A binder to this site on the bleomycin resistance protein from Chloroflexota had to cover exposed tryptophans and an aliphatic patch of β-sheet while accommodating the arginines and glutamates around them. All structures, and the effect of every sequence change, were inferred by computation rather than measured.

Target sequence: MLIEQGRQAALTSIAPRFTVGDLEQALTFYEQLGFVATYQDEGFAIIERDGIDLHLNPSEELPKRHSVCWIGVTNIEALYQEYLPTNAISSPLVAQSWGLKEFSIRDPFRNLILFAESISEEEASAEEGA

Starting minibinder, 67 residues: SLEDMIEQLEALIQQLVYVYRQLGKPKSAEKIKEHFEEIIETLDEDEIDEAIQIAQQMIGFFRKQLQ

In this three-helix binder, Y20, S28, K31, I32 and H35 surrounded target W98. Helix 3 ran across target V68 and W70, and its acidic residues paired with target R65, R106 and R110. Each mutant was made from the best design so far, called the template.

What I32W/F62W did was sharply reduce predicted binding. Binder I32 had rested against target W98, and F62 against target L100. The mutant could not be placed reliably on the target, possibly because one or both indole rings were too bulky, and the template was kept.

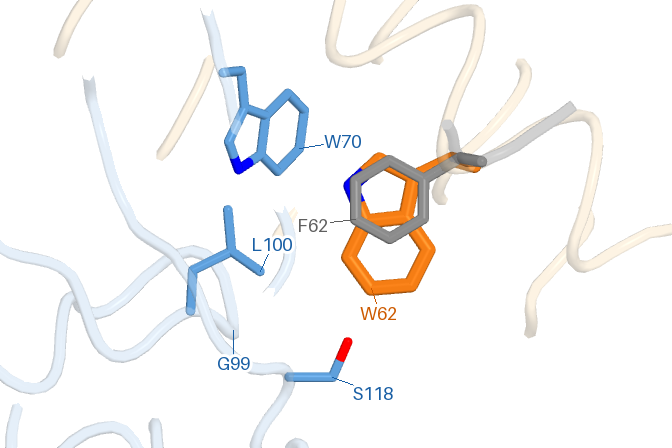
Binder F62W is shown near target W70 and L100, with the old side chain gray, the new one orange and target residues blue. The close-ups each come from a single predicted structure, whose polar contacts are dashed; the text follows the consensus of the predictions, so the two can differ.

K27G/D49G/F61L probably left the binder holding the target far less tightly, and no dependable complex was predicted. Binder D49 had formed a salt bridge with target R65, F61 had covered target W70, and the K27 backbone had hydrogen-bonded to target E121. Besides removing side chains, the glycines may have destabilized helices 2 and 3.

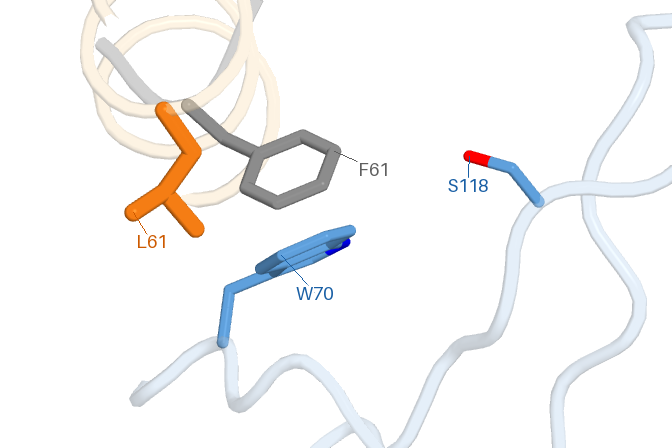
Binder F61L is shown beside target W70 and S118.

Relative to the template, S28M/D49Y greatly strengthened the predicted association. In helix 2, M28 traded hydrogen bonds to target E121 for packing across W98, G99 and E121. In helix 3, Y49 gave up the salt bridge but lay against target R65 and H66 and hydrogen-bonded to the H66 backbone. Broader packing may have outweighed the lost polar contacts, and this mutant became the template.

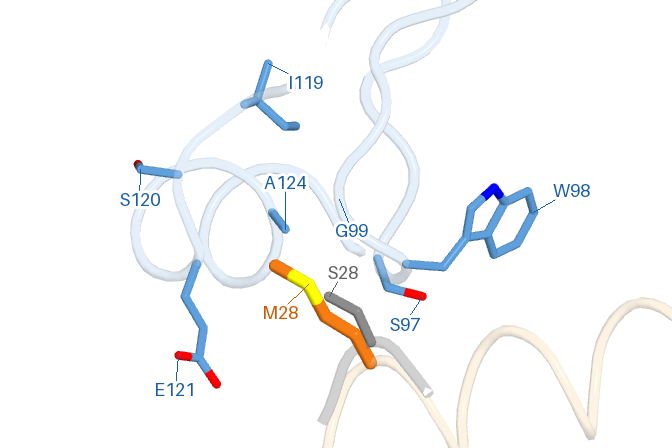
Binder S28M is shown with target W98, G99 and E121.

Incorporating K31Y/Y49E was predicted to reduce affinity severely. The replacements removed both the amine that paired with target E128 and the ring that lay on target R65 and H66. Without a trustworthy bound structure, neither loss could be singled out.

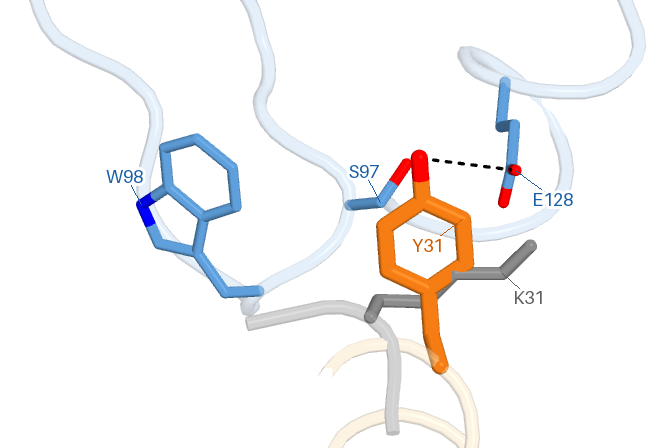
Binder K31Y is shown near target S97, W98 and E128.

When I32A/Y49D was tried, modelled binding dropped steeply. Binder A32 still reached target W98, though with less nonpolar surface to offer, while D49 kept target R65 but lost H66. New hydrogen bonds from binder Q53 to the backbone of target H66 and V68 evidently did not compensate.

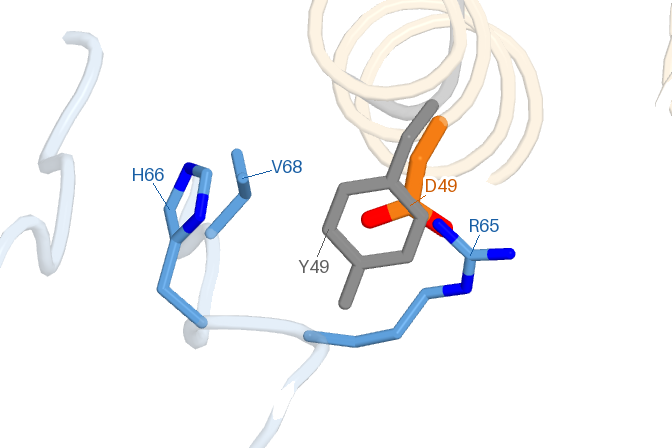
Binder Y49D is shown with target R65, H66 and V68.

For E50I/I54V, predicted affinity was far lower than the template's. Binder E50 had formed a salt bridge with target R106 and a hydrogen bond with H66, whereas isoleucine retained only packing against target L112. The shorter V54 merely grazed target L114, on which I54 had rested, so both polar and nonpolar losses could have contributed.

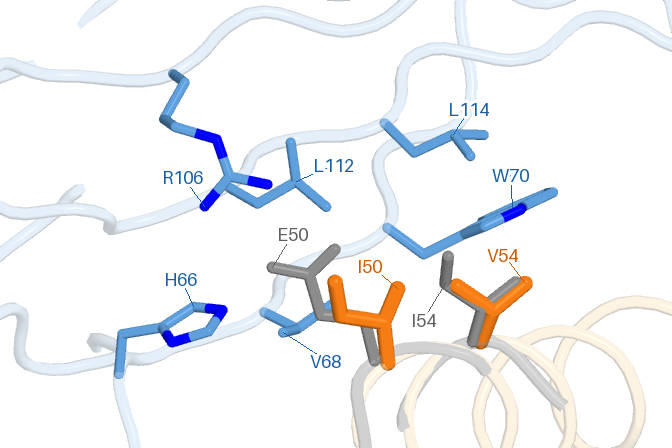
Binder E50I/I54V is shown with target H66, R106, L112 and L114.

The effect of E10K/A11E/D46E was to boost predicted binding, and all three replacements were carried forward. Positions 10 and 11 in helix 1 made no persistent target contact before or after. E46, a methylene longer than aspartate, kept the salt bridge to target R110 and also reached H66, while binder E45 and I54 gained packing against target R65 and V68, respectively. The extra reach was a plausible cause but was not tested alone.

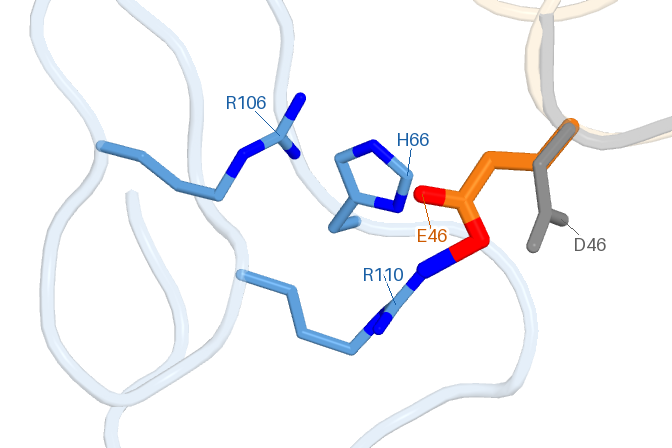
Binder D46E is shown near target H66, R106 and R110.

K31T/E50L was expected to leave the binder much more weakly bound, and it yielded no credible binding geometry. Binder K31 had lain along target S97 and W98, which a short threonine might not reach. Leucine at binder position 50, like isoleucine earlier, could not reproduce the polar bonds to target H66 and R106.

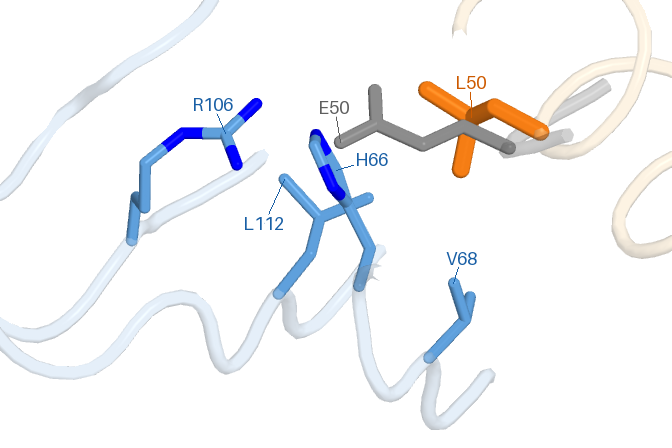
Binder E50L is shown among target H66, V68, R106 and L112.

Compared with the template, M5W/Y49E greatly weakened the computed association. In helix 1, M5 had only brushed target R65, and W5 found no lasting partner. E49 stayed against R65 but lost target H66, and binder E45 lost its salt bridge to R65. A negative charge thus seemed a poor substitute for tyrosine, even beside an arginine.

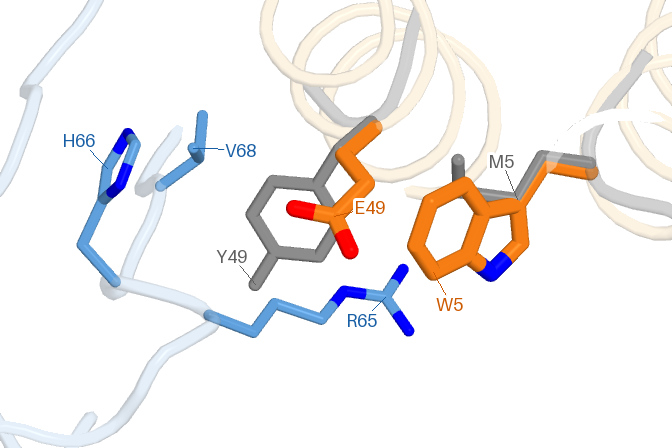
Binder M5W/Y49E is shown with target R65, H66 and V68.

Introducing E45D/F61A raised predicted affinity, and this mutant became the template. Both helix 3 side chains became smaller yet kept their partners: D45 held the salt bridge to target R65 without the former packing, and A61 still touched target W70. The contacts did not explain the gain.

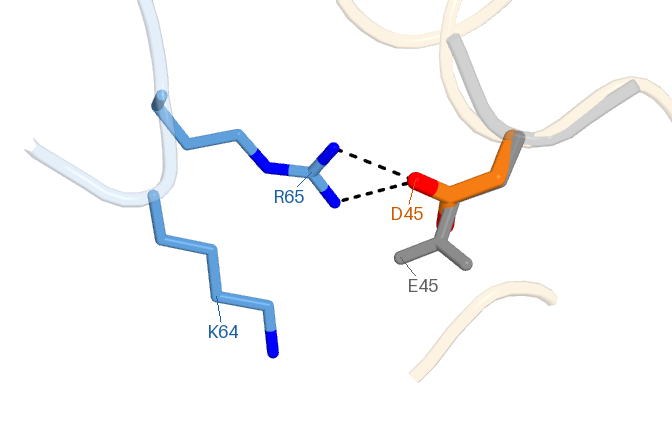
Binder E45D is shown beside target K64 and R65.

With Y20R/I32K/H35S, modelled binding fell drastically, and the binder's placement became uncertain. All three original residues had enclosed target W98, with Y20 also hydrogen-bonding to its backbone. Two cations and a small serine presumably made a poor pocket for the indole.

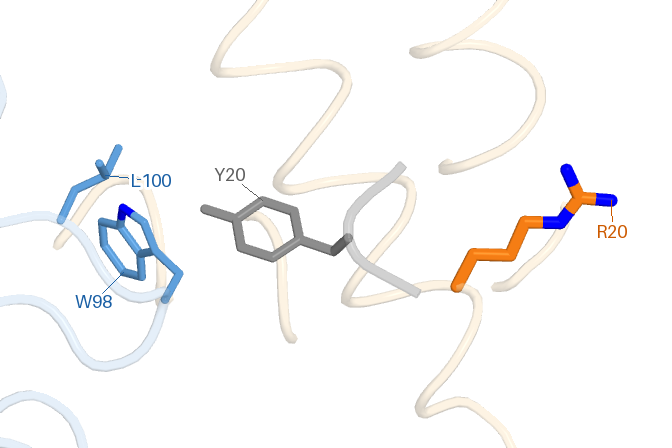
Binder Y20R, overlaid on the template's pose, is shown near target W98 and L100.

Mutant M5S/Y20A had much lower predicted affinity than the template and no well-defined bound arrangement. Binder M5 had been marginal at target R65, so losing the Y20 ring and hydroxyl at target W98 was the likelier cause, although the two replacements were not separated.

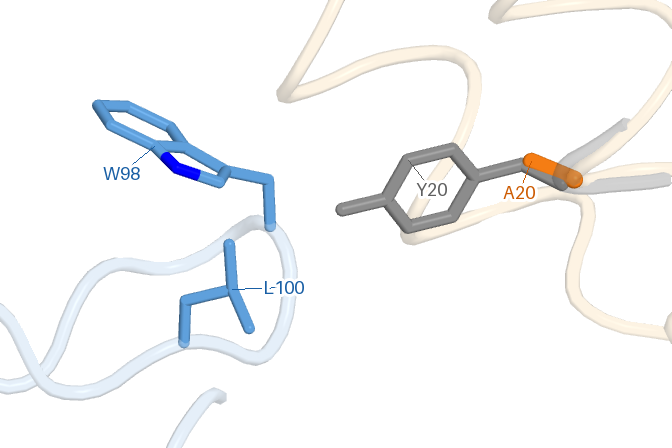
Binder Y20A, overlaid on the template's pose, is shown with target W98 and L100.

What M28S/D45E did, in essence, was leave predicted binding as it was, and the template was retained. Binder S28 and the K27 backbone recovered their hydrogen bonds to target E121, and E45 again packed against target R65 while pairing with it. Unless opposing effects cancelled, either residue served at each position, which pointed indirectly to D49Y and F61A as sources of the earlier gains.

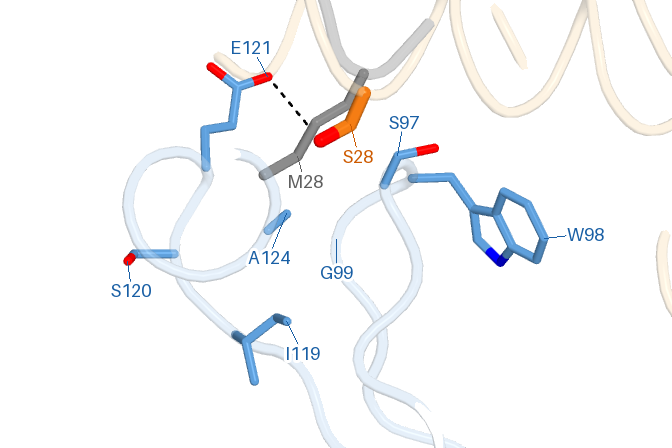
Binder M28S is shown with target W98, G99 and E121.

M28S/D45E/Y49D probably left the binder less tightly bound, according to the prediction. It differed from the preceding mutant only by Y49D, which isolated the value of tyrosine in this background. D49 formed a salt bridge with target R65 but lost the packing and backbone hydrogen bond at target H66. Binder E45 now only skimmed R65, perhaps because the two carboxylates competed for it.

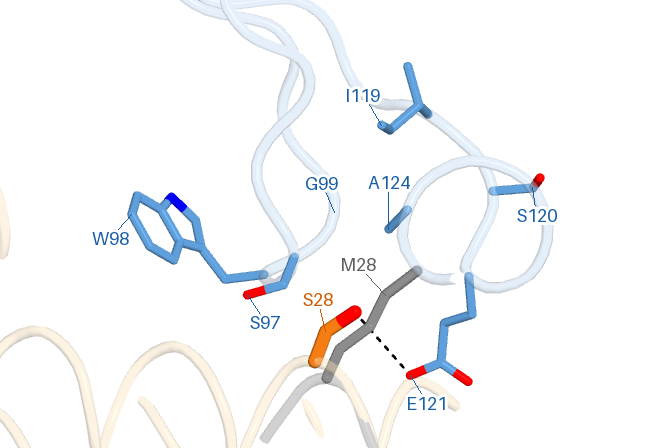
Binder M28S is shown near target S97, W98 and E121.

Against the template, M28N/I32W/E46S weakened the predicted association by a wide margin. N28 hydrogen-bonded to the backbone of target S97, and both N28 and W32 touched target W98. However, binder Y20 no longer packed against W98, and F62 shifted from target L100 to W70, suggesting crowding by the new indole. S46 also lost the glutamate's contacts with target H66 and R110.

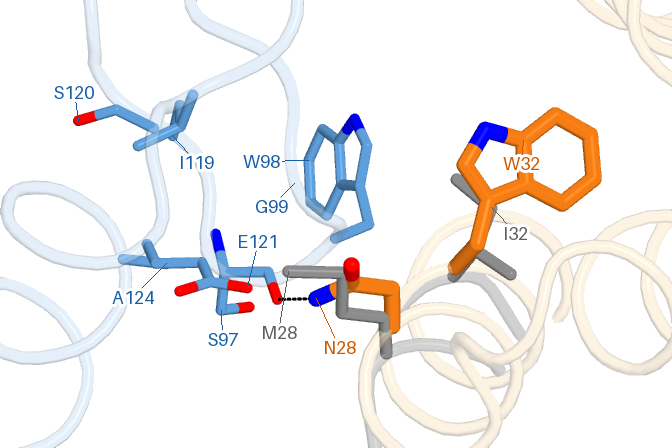
Binder M28N/I32W is shown with target S97, W98, G99 and E121.

Incorporating H35N/E50Q was computed to cut affinity heavily. N35 still met target W98, and Q50 hydrogen-bonded to target H66 and R106, but the neutral amide could not form a salt bridge. Because glutamine nearly matches glutamate in shape, this suggested a need for the charge, in line with the isoleucine and leucine mutants. Loss of the H35 ring may also have mattered.

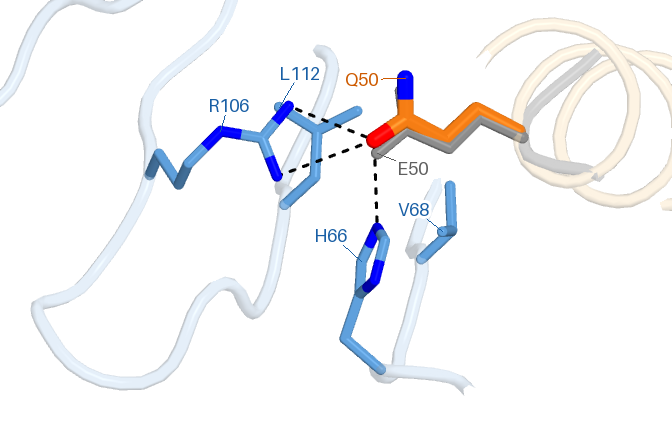
Binder E50Q is shown among target H66, V68, R106 and L112.

When M28L/I32G/Y49S was tested, modelled binding declined sharply. L28 preserved the methionine's contacts, but G32 scarcely reached target W98, and binder Y20 lost its packing there. S49 lost target H66 and only grazed R65. The two small residues thus appeared to thin both patches of the interface.

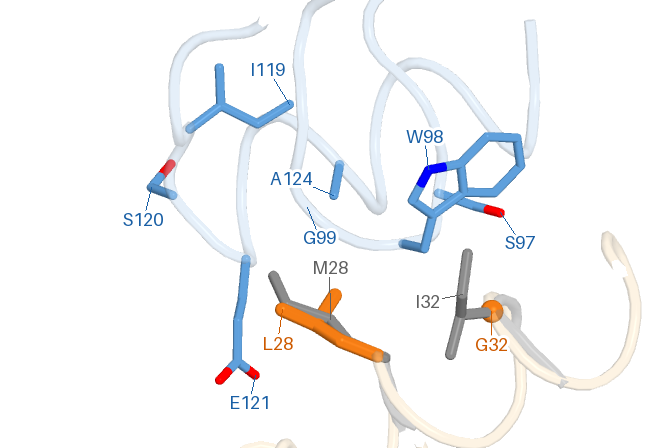
Binder M28L/I32G is shown beside target W98, G99 and E121.

For D45Q/Y49L, expected affinity was far below the template's. Neutral Q45 lost the salt bridge to target R65, while L49 made only glancing contact with R65 and none with target H66. Hydrophobicity alone apparently did not replace a flat ring bearing a hydroxyl, although the lost charge could have shared responsibility.

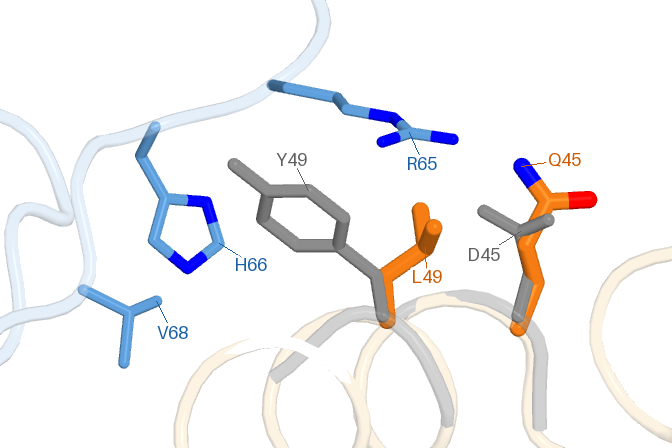
Binder D45Q/Y49L is shown with target R65, H66 and V68.

The best design overall was therefore the template established by E45D/F61A. It carried E10K/A11E/S28M/E45D/D46E/D49Y/F61A relative to the start, had a confidently modelled interface, and was predicted to bind far better than the starting design.

Final sequence: SLEDMIEQLKELIQQLVYVYRQLGKPKMAEKIKEHFEEIIETLDDEEIYEAIQIAQQMIGAFRKQLQ

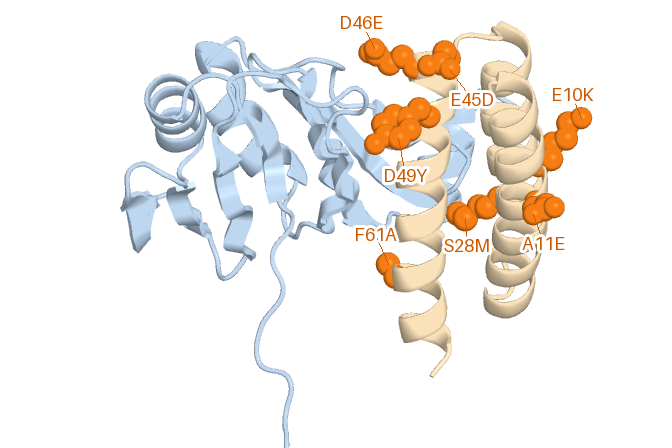
The final complex is shown with the target pale blue, the binder pale orange and side chains that differ from the start as orange spheres.

Taken together, the predictions favored a binder that engaged two patches. At the basic patch, they favored tyrosine at binder position 49, lying on target R65 and H66 and bonding to the H66 backbone. Around it they favored carboxylates: aspartate or glutamate at 45 for target R65, E46 for target R110, and E50 for target R106 and H66. At target W98, they favored a pocket of binder Y20, I32 and H35, edged by K31 and by methionine or serine at 28. Between the patches, binder I54, M58 and F62 covered nonpolar target residues, Q57 bonded to the backbone of target V68 and W70, and alanine sufficed at 61.

The predictions disfavored mutants that neutralized those carboxylates, replaced Y49 with an acidic, small or aliphatic residue, removed the Y20 ring, or made position 32 much larger, smaller or charged. Most of these preferences rested on combined replacements, and the one for tyrosine over aspartate at 49 had the most direct support.